Q: The target is a DUF4176 domain-containing protein, with this sequence: MKDLLPIGSVVTLKEGTKRLMIIGRLQQNVRTKKVYDYAGCLWPEGYMDKDSCYVFDHEDIDCLYYIGLQDIEEFNFRFELDEMIKKTSQ

The starting design is a 92-residue minibinder: QSLREQIIDQLVNALYEEVKEENPGKDVLTPEDAENVLKQPRIRKIIKRPFNIYYGFAGKDDGLDDDGNITDEVLEKEIAELKELLIERIKQ

Modelled complex:
Amino acid sequence: MKDLLPIGSVVTLKEGTKRLMIIGRLQQNVRTKKVYDYAGCLWPEGYMDKDSCYVFDHEDIDCLYYIGLQDIEEFNFRFELDEMIKKTSQ
Amino acid sequence: QSLREQIIDQLVNALYEEVKEENPGKDVLTPEDAENVLKQPRIRKIIKRPFNIYYGFAGKDDGLDDDGNITDEVLEKEIAELKELLIERIKQ
Repeated sequence: MKDLLPIGSVVTLKEGTKRLMIIGRLQQNVRTKKVYDYAGCLWPEGYMDKDSCYVFDHEDIDCLYYIGLQDIEEFNFRFELDEMIKKTSQ
Repeated sequence: QSLREQIIDQLVNALYEEVKEENPGKDVLTPEDAENVLKQPRIRKIIKRPFNIYYGFAGKDDGLDDDGNITDEVLEKEIAELKELLIERIKQ
């Protein structure tokens, strides 16, 4: 089972140098309907509009600069993410 | 604070809250209370996930299996460290 980073994590992608903050997981591109592991906004600018958000997969990440908050509530939500992954892969 | 330190702090805090929730009304928590939480399969899965992330990004590939999960040997090592820290937290 793929272990996704918590929201609030700050990363760079292999294809770029600008830092992104993860704001969503298992995000669907509305045009293509493809589901991506993450949605991120620009760091440190944050979400400003739809054109400042990017979708990408775990394999696209180059560096992890900051891991987001993980508490019991976040860990429990990951079990829900697992169920979503199972349904979409079947 | 390093990535590893962040993960360990987050886990110790979450585990401490779990020990308290499983022992409602108990004024003095014990090392056995920590052990009872840490042996649960659900809790072991919670612990494993942040370390899968850490070992993947820290370049510690020899601690990972072909599926990107830390090995059982690594998991037991990290649980032992968390146990010591959790017990110290309980004593405070």

Where do the two meet?

A: Binder helix 1 lies along the target's Leu64, Ile67, Gln70 and Phe75. Helix 3 runs across the target's Phe79 and Phe75, past the charged Asp82, Arg78 and Asp3, to a patch around Leu5 and Ile61. All structures and effects on binding here are computational predictions, not measurements. Each mutant is compared with the parent, meaning the best design so far.

Q: Binder Phe57, on helix 3, rests against the target's Leu5, His58, Ile61 and Leu64. Before I order F57N, does it hurt binding?

A: Yes, predicted binding suffers badly. The mutant has no reliable placement on the target. Asparagine is probably too small and polar to cover this largely hydrophobic patch.

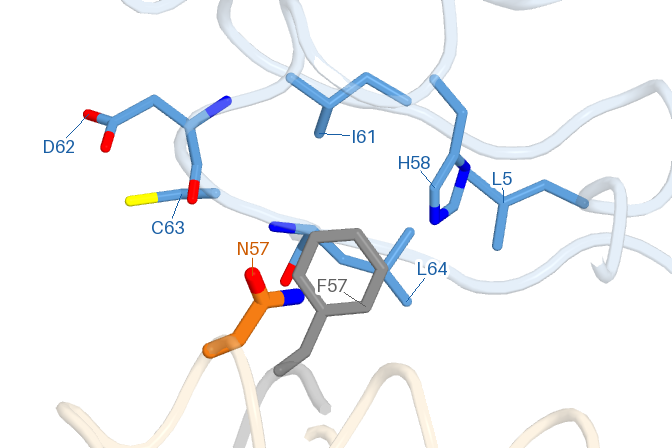
F57N, with the old side chain in gray, the new one in orange, and target residues including Leu5, His58, Ile61 and Leu64 in blue. Only one of the repeated predictions is pictured each time, with dashes for its possible hydrogen bonds; the text goes by what most predictions agree on, which may be fewer bonds.

Q: On the same helix, Asn52 hydrogen-bonds to the target's Asp3. Does N52Y impair binding?

A: Yes, it is predicted to impair binding severely, and no convincing complex emerges. Tyrosine can donate a hydrogen bond too, but its ring likely holds the donor too far out to replace asparagine.

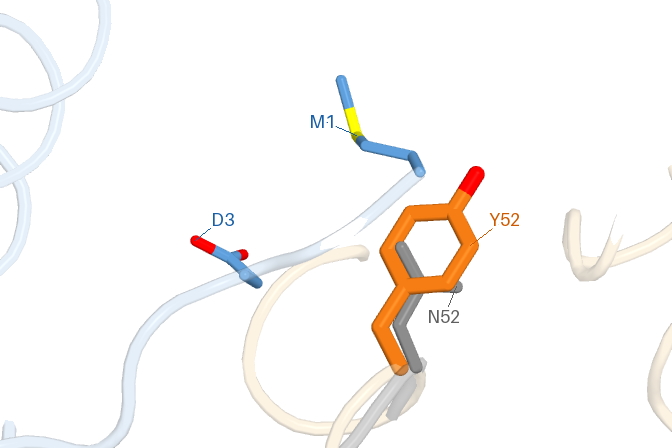
N52Y beside target residues Met1 and Asp3.

Q: Binder Lys45, also on helix 3, touches the target's Phe79 and forms a salt bridge with its Asp82. Is K45R predicted to bind more strongly?

A: No, it appears comparable, so lysine stays. Arginine keeps both interactions, as suits another long, positive side chain. Binder Arg49 also ends up near the like-charged target Arg78.

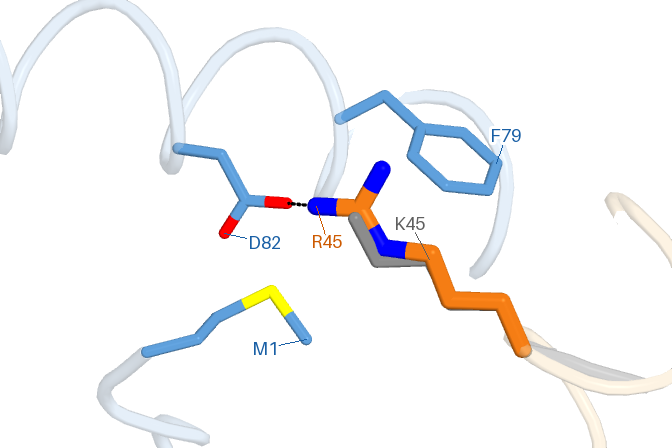
K45R with the target's Phe79 and Asp82.

Q: In binder helix 1, Gln10 hydrogen-bonds to the backbone of target Gly68 and to target Gln70, which it also lies against. Good or bad for binding: Q10Y?

A: Very bad, by prediction. The binder's position becomes uncertain, perhaps because a long, rigid aromatic group fits poorly against this target loop.

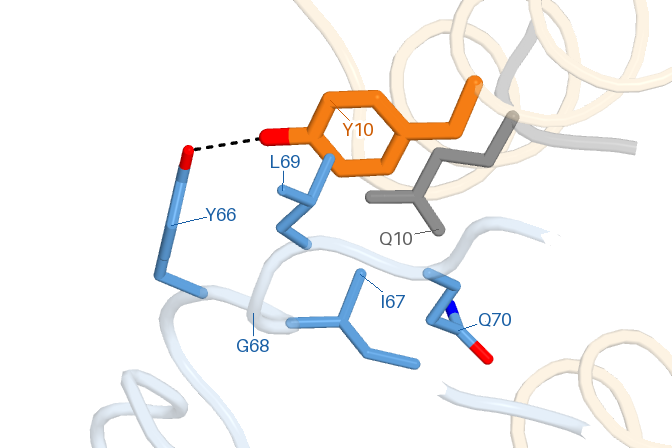
Q10Y along the target's Tyr66 to Gln70.

Q: Ile46, in binder helix 3, sits against the target's Phe75 and Phe79. Would I46E be a stronger or a weaker candidate?

A: Weaker, the prediction suggests, with no dependable bound arrangement. Burying a carboxylate against phenylalanine rings would likely strip away its water with little in return.

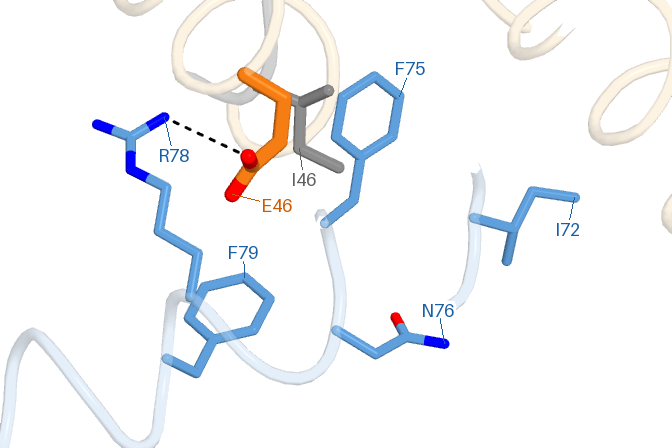
I46E near the target's Phe75 and Phe79.

Q: A turn earlier, binder Arg42 hydrogen-bonds to target Asn76 and leans on target Phe79. Before I order R42W, does it hurt binding?

A: No, it is computed to be essentially neutral, and the parent is unchanged. Tryptophan only grazes Phe79. Binder Ala14 loses target Phe75, binder Lys45 loses its salt bridge, and binder Arg49 approaches target Arg78. The contacts don't explain why this costs so little.

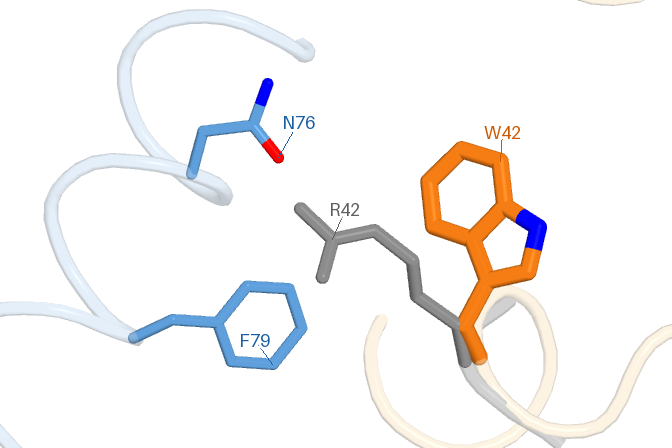
R42W with the target's Asn76 and Phe79.

Q: Leu11, on binder helix 1, touches the target's Phe75. Does L11Y impair binding?

A: Yes, modelled binding is impaired, and the complex is no longer well defined. Leucine's compact shape may fit against Phe75 in a way that tyrosine cannot.

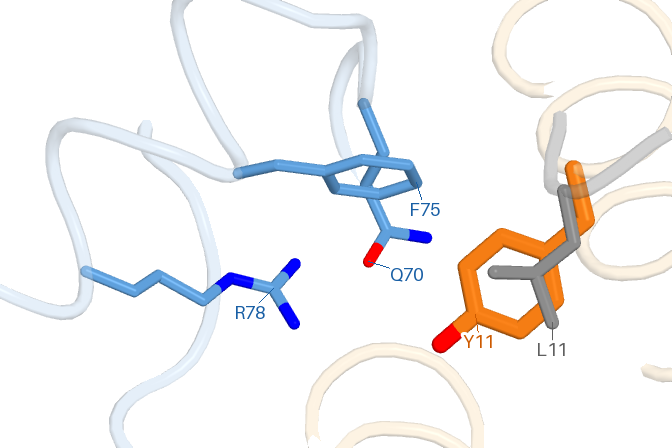
L11Y among the target's Gln70, Phe75 and Arg78.

Q: Pro50, in binder helix 3, nestles against target Gln70 and Phe75. Is P50R predicted to bind more strongly?

A: No, it is predicted to bind more weakly, without a clear docking position. A long, charged side chain probably has too little room where proline sits.

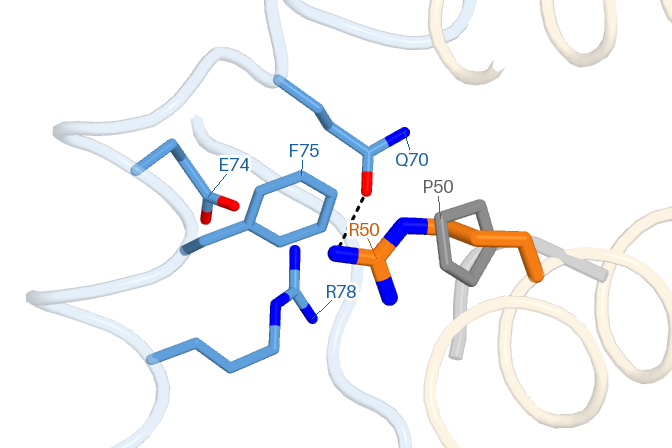
P50R with the target's Gln70, Glu74, Phe75 and Arg78.

Q: Back to binder Gln10, with its hydrogen bonds to target Gly68 and Gln70. Good or bad for binding: Q10H?

A: Good, by prediction, and this mutant becomes the parent. Histidine gives up the Gly68 bond, keeps the bond and packing with Gln70, and adds contact with target Leu69. Its small ring seems to supply packing surface while remaining a polar partner for the loop.

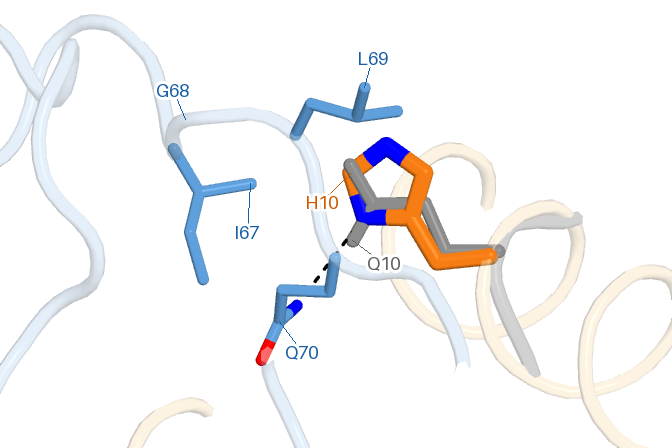
Q10H beside the target's Gly68, Leu69 and Gln70.

Q: In this parent, binder Phe57 contacts target His58, Ile61 and Leu64. Would F57Q be a stronger or a weaker candidate?

A: Much weaker in the prediction, which finds no trustworthy complex. Glutamine is longer than asparagine yet also fares badly, suggesting that the patch needs a broad nonpolar surface.

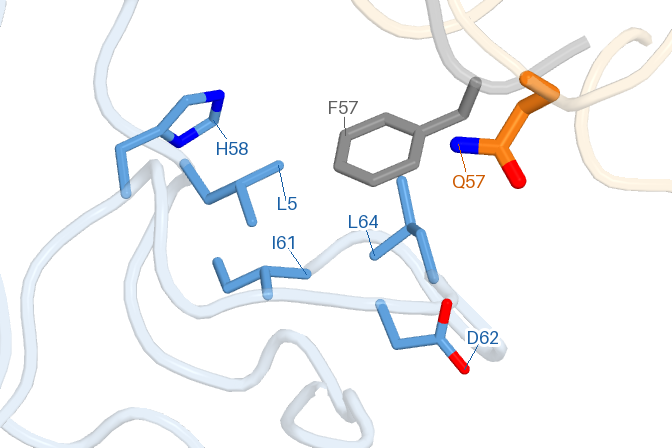
F57Q with the target's Leu5, His58, Ile61 and Leu64.

Q: Binder Pro50 now rests on target Phe75. Before P50H goes on the order sheet, does it hurt binding?

A: Yes, predicted binding suffers greatly, and the binder has no settled placement. Histidine and arginine are both larger and more polar than proline, so either may disrupt a close fit against Phe75.

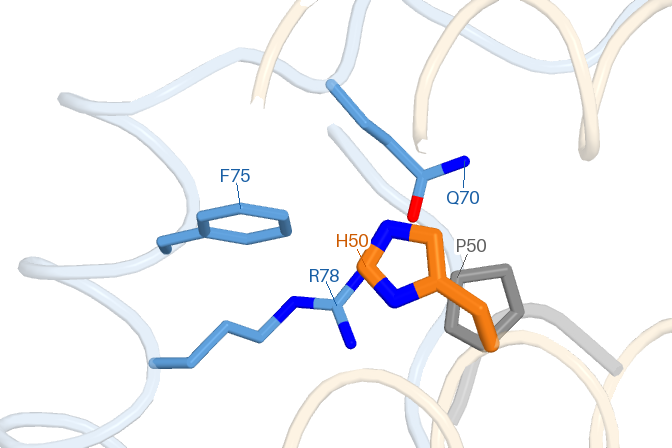
P50H near the target's Gln70, Phe75 and Arg78.

Q: Arg49, on binder helix 3, forms salt bridges with target Asp3 and Asp82 and lies against target Asp3 and Arg78. Does R49S impair binding?

A: No, it improves predicted binding greatly, and it joins Q10H in the parent. Serine hydrogen-bonds to Asp3 and Arg78 and touches target Phe79, while binder Asn52 settles against Asp3. Binder Ala14 loses target Phe75, and binder Arg42 loses target Asn76 and Phe79. Replacing a bulky positive group beside Arg78 with a small hydrogen-bonding one likely outweighs those losses and the salt bridges.

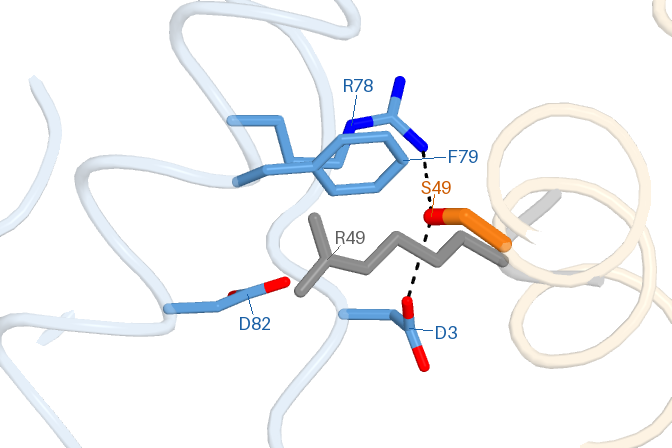
R49S among the target's Asp3, Arg78, Phe79 and Asp82.

Q: Binder Leu11 still touches target Phe75. Is L11M predicted to bind more strongly?

A: No, weaker binding is expected. Methionine makes no consistent contact with the target. Taken with L11Y, this suggests that leucine's branched shape matters as well as its hydrophobicity.

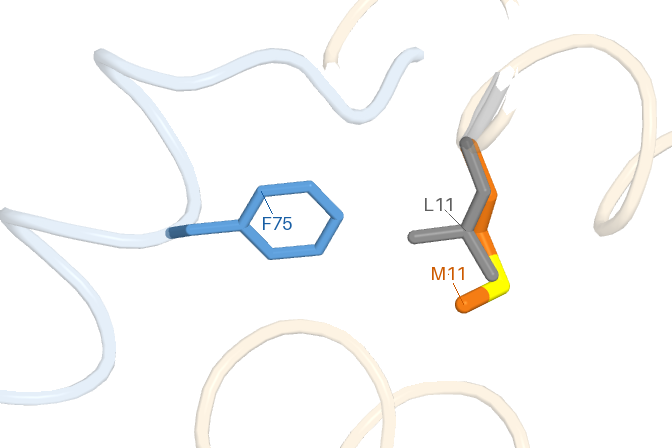
L11M beside the target's Phe75.

Q: In the current parent, binder Lys45 contacts just Phe79 on the target. Good or bad for binding: K45L?

A: Bad, as modelled, although leucine still touches Phe79. Binder Ser49 loses that ring and binder Pro50 loses target Gln70, while binder Ala14 regains target Asp71 and Phe75 and binder Arg42 regains target Asn76. These mixed shifts offer no clear explanation.

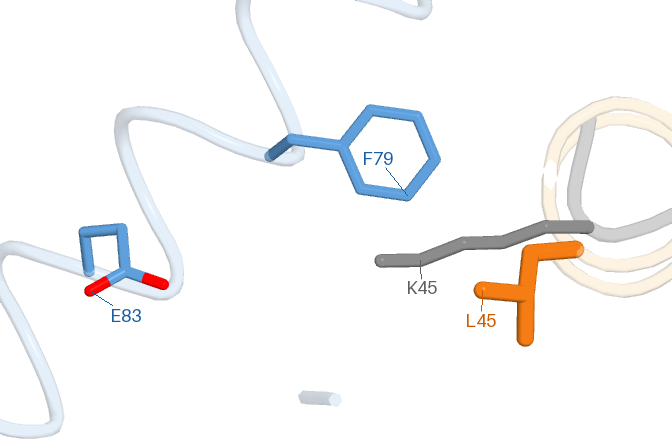
K45L with the target's Phe79 and Glu83.

Q: Glu18, on binder helix 1, only brushes target Ile72. Would E18M be a stronger or a weaker candidate?

A: Neither; it is predicted to be equivalent, so glutamate stays. Methionine does lie against Ile72, but that contact may be too peripheral to matter.

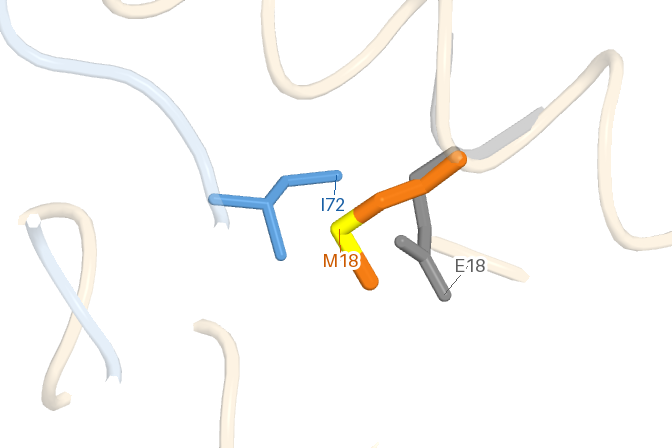
E18M next to the target's Ile72.

Q: Binder His10 touches target Leu69 and Gln70 and hydrogen-bonds to the latter. Before I order H10R, does it hurt binding?

A: Yes, predicted binding drops sharply. Arginine touches both residues but lacks the hydrogen bond, and binder Ser49 loses target Phe79. Like tyrosine, it may be too long to place its polar group well against the loop.

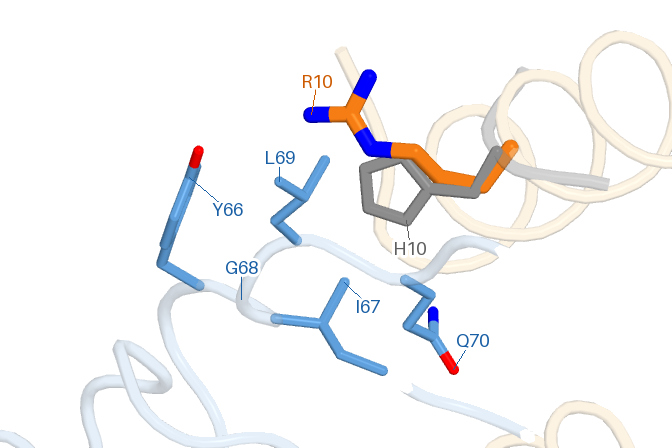
H10R along the target's Tyr66 to Gln70.

Q: Does H10S, replacing that same histidine against target Leu69 and Gln70, impair binding?

A: Yes, computed binding is impaired. Serine touches Gln70 without the hydrogen bond or the Leu69 contact, and binder Phe57 loses target Leu5. Serine is probably too short to do histidine's job.

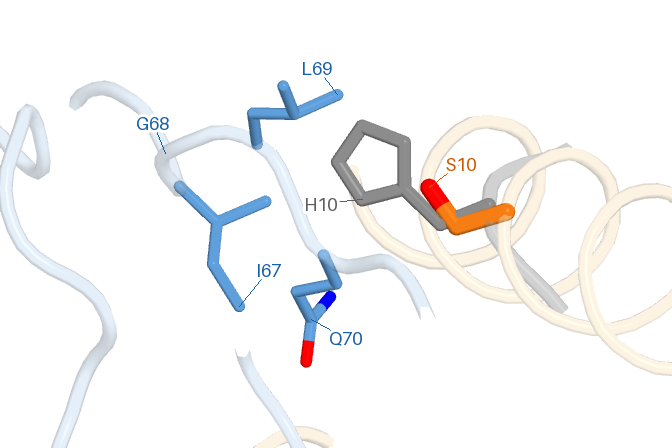
H10S near the target's Leu69 and Gln70.

Q: Gly56, in binder helix 3, has no lasting contact with the target. Is G56E predicted to bind more strongly?

A: Yes, stronger binding is predicted, and the change is kept. Glutamate lies against target His58 and hydrogen-bonds to it, while Asp67, in a binder loop, gains a backbone-to-backbone hydrogen bond with target Met1. The gain plausibly comes from reaching a partner that glycine cannot, and replacing glycine may also steady the helix.

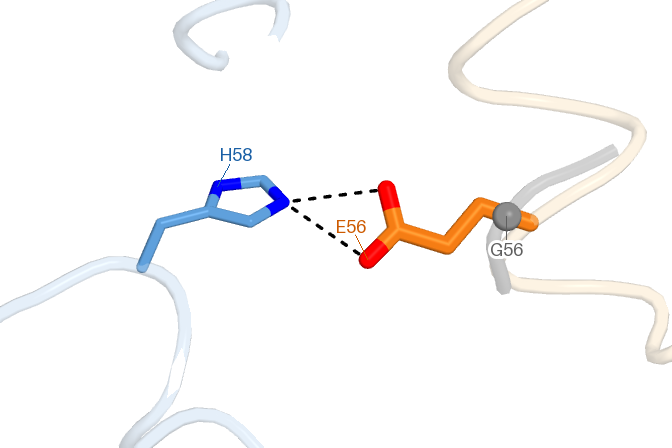
G56E beside the target's His58.

Q: Which design is best overall?

A: The one carrying Q10H, R49S and G56E. It is predicted to bind far better than the starting design, with a confidently modelled interface. Its sequence is: QSLREQIIDHLVNALYEEVKEENPGKDVLTPEDAENVLKQPRIRKIIKSPFNIYYEFAGKDDGLDDDGNITDEVLEKEIAELKELLIERIKQ

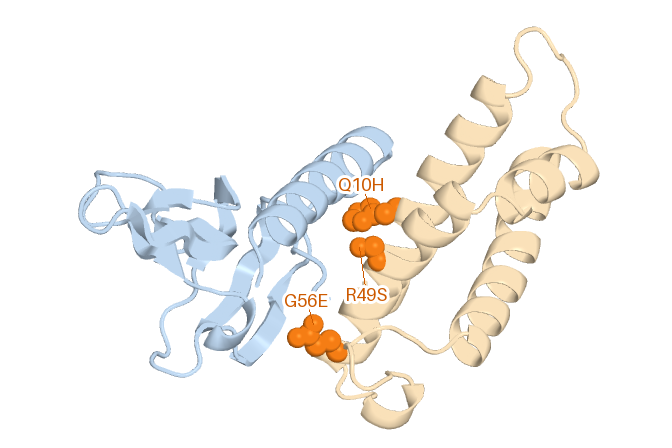
The whole final complex, with the target in pale blue, the binder in pale orange, and the side chains from Q10H, R49S and G56E as orange spheres.

Q: What does this target want from a binder?

A: The predictions favor closely fitted nonpolar side chains on its hydrophobic patches. Binder Phe57 covers target His58, Ile61 and Leu64, while binder Leu11, Ile46 and Pro50 gather around target Phe75. Binder Leu3 and Ile7 meet target Ile67, though no mutant tests them.

Around that core, they favor polar groups of suitable reach: binder His10 at target Leu69 and Gln70, a small Ser49 between target Asp3 and Arg78, Asn52 at target Asp3, and Glu56 at target His58. Binder position 45 does as well with arginine as with lysine, but worse with leucine. Positions 18 and 42 tolerate the changes tried without gaining from them.

On the binder, the predictions argue against polar amides at 57, a negative charge at 46, bulkier residues at 50 and 52, tyrosine or methionine at 11, and very long or very short side chains at 10. They also disfavor arginine at 49, where even salt bridges seem not to make up for a bulky positive group beside the target's Arg78.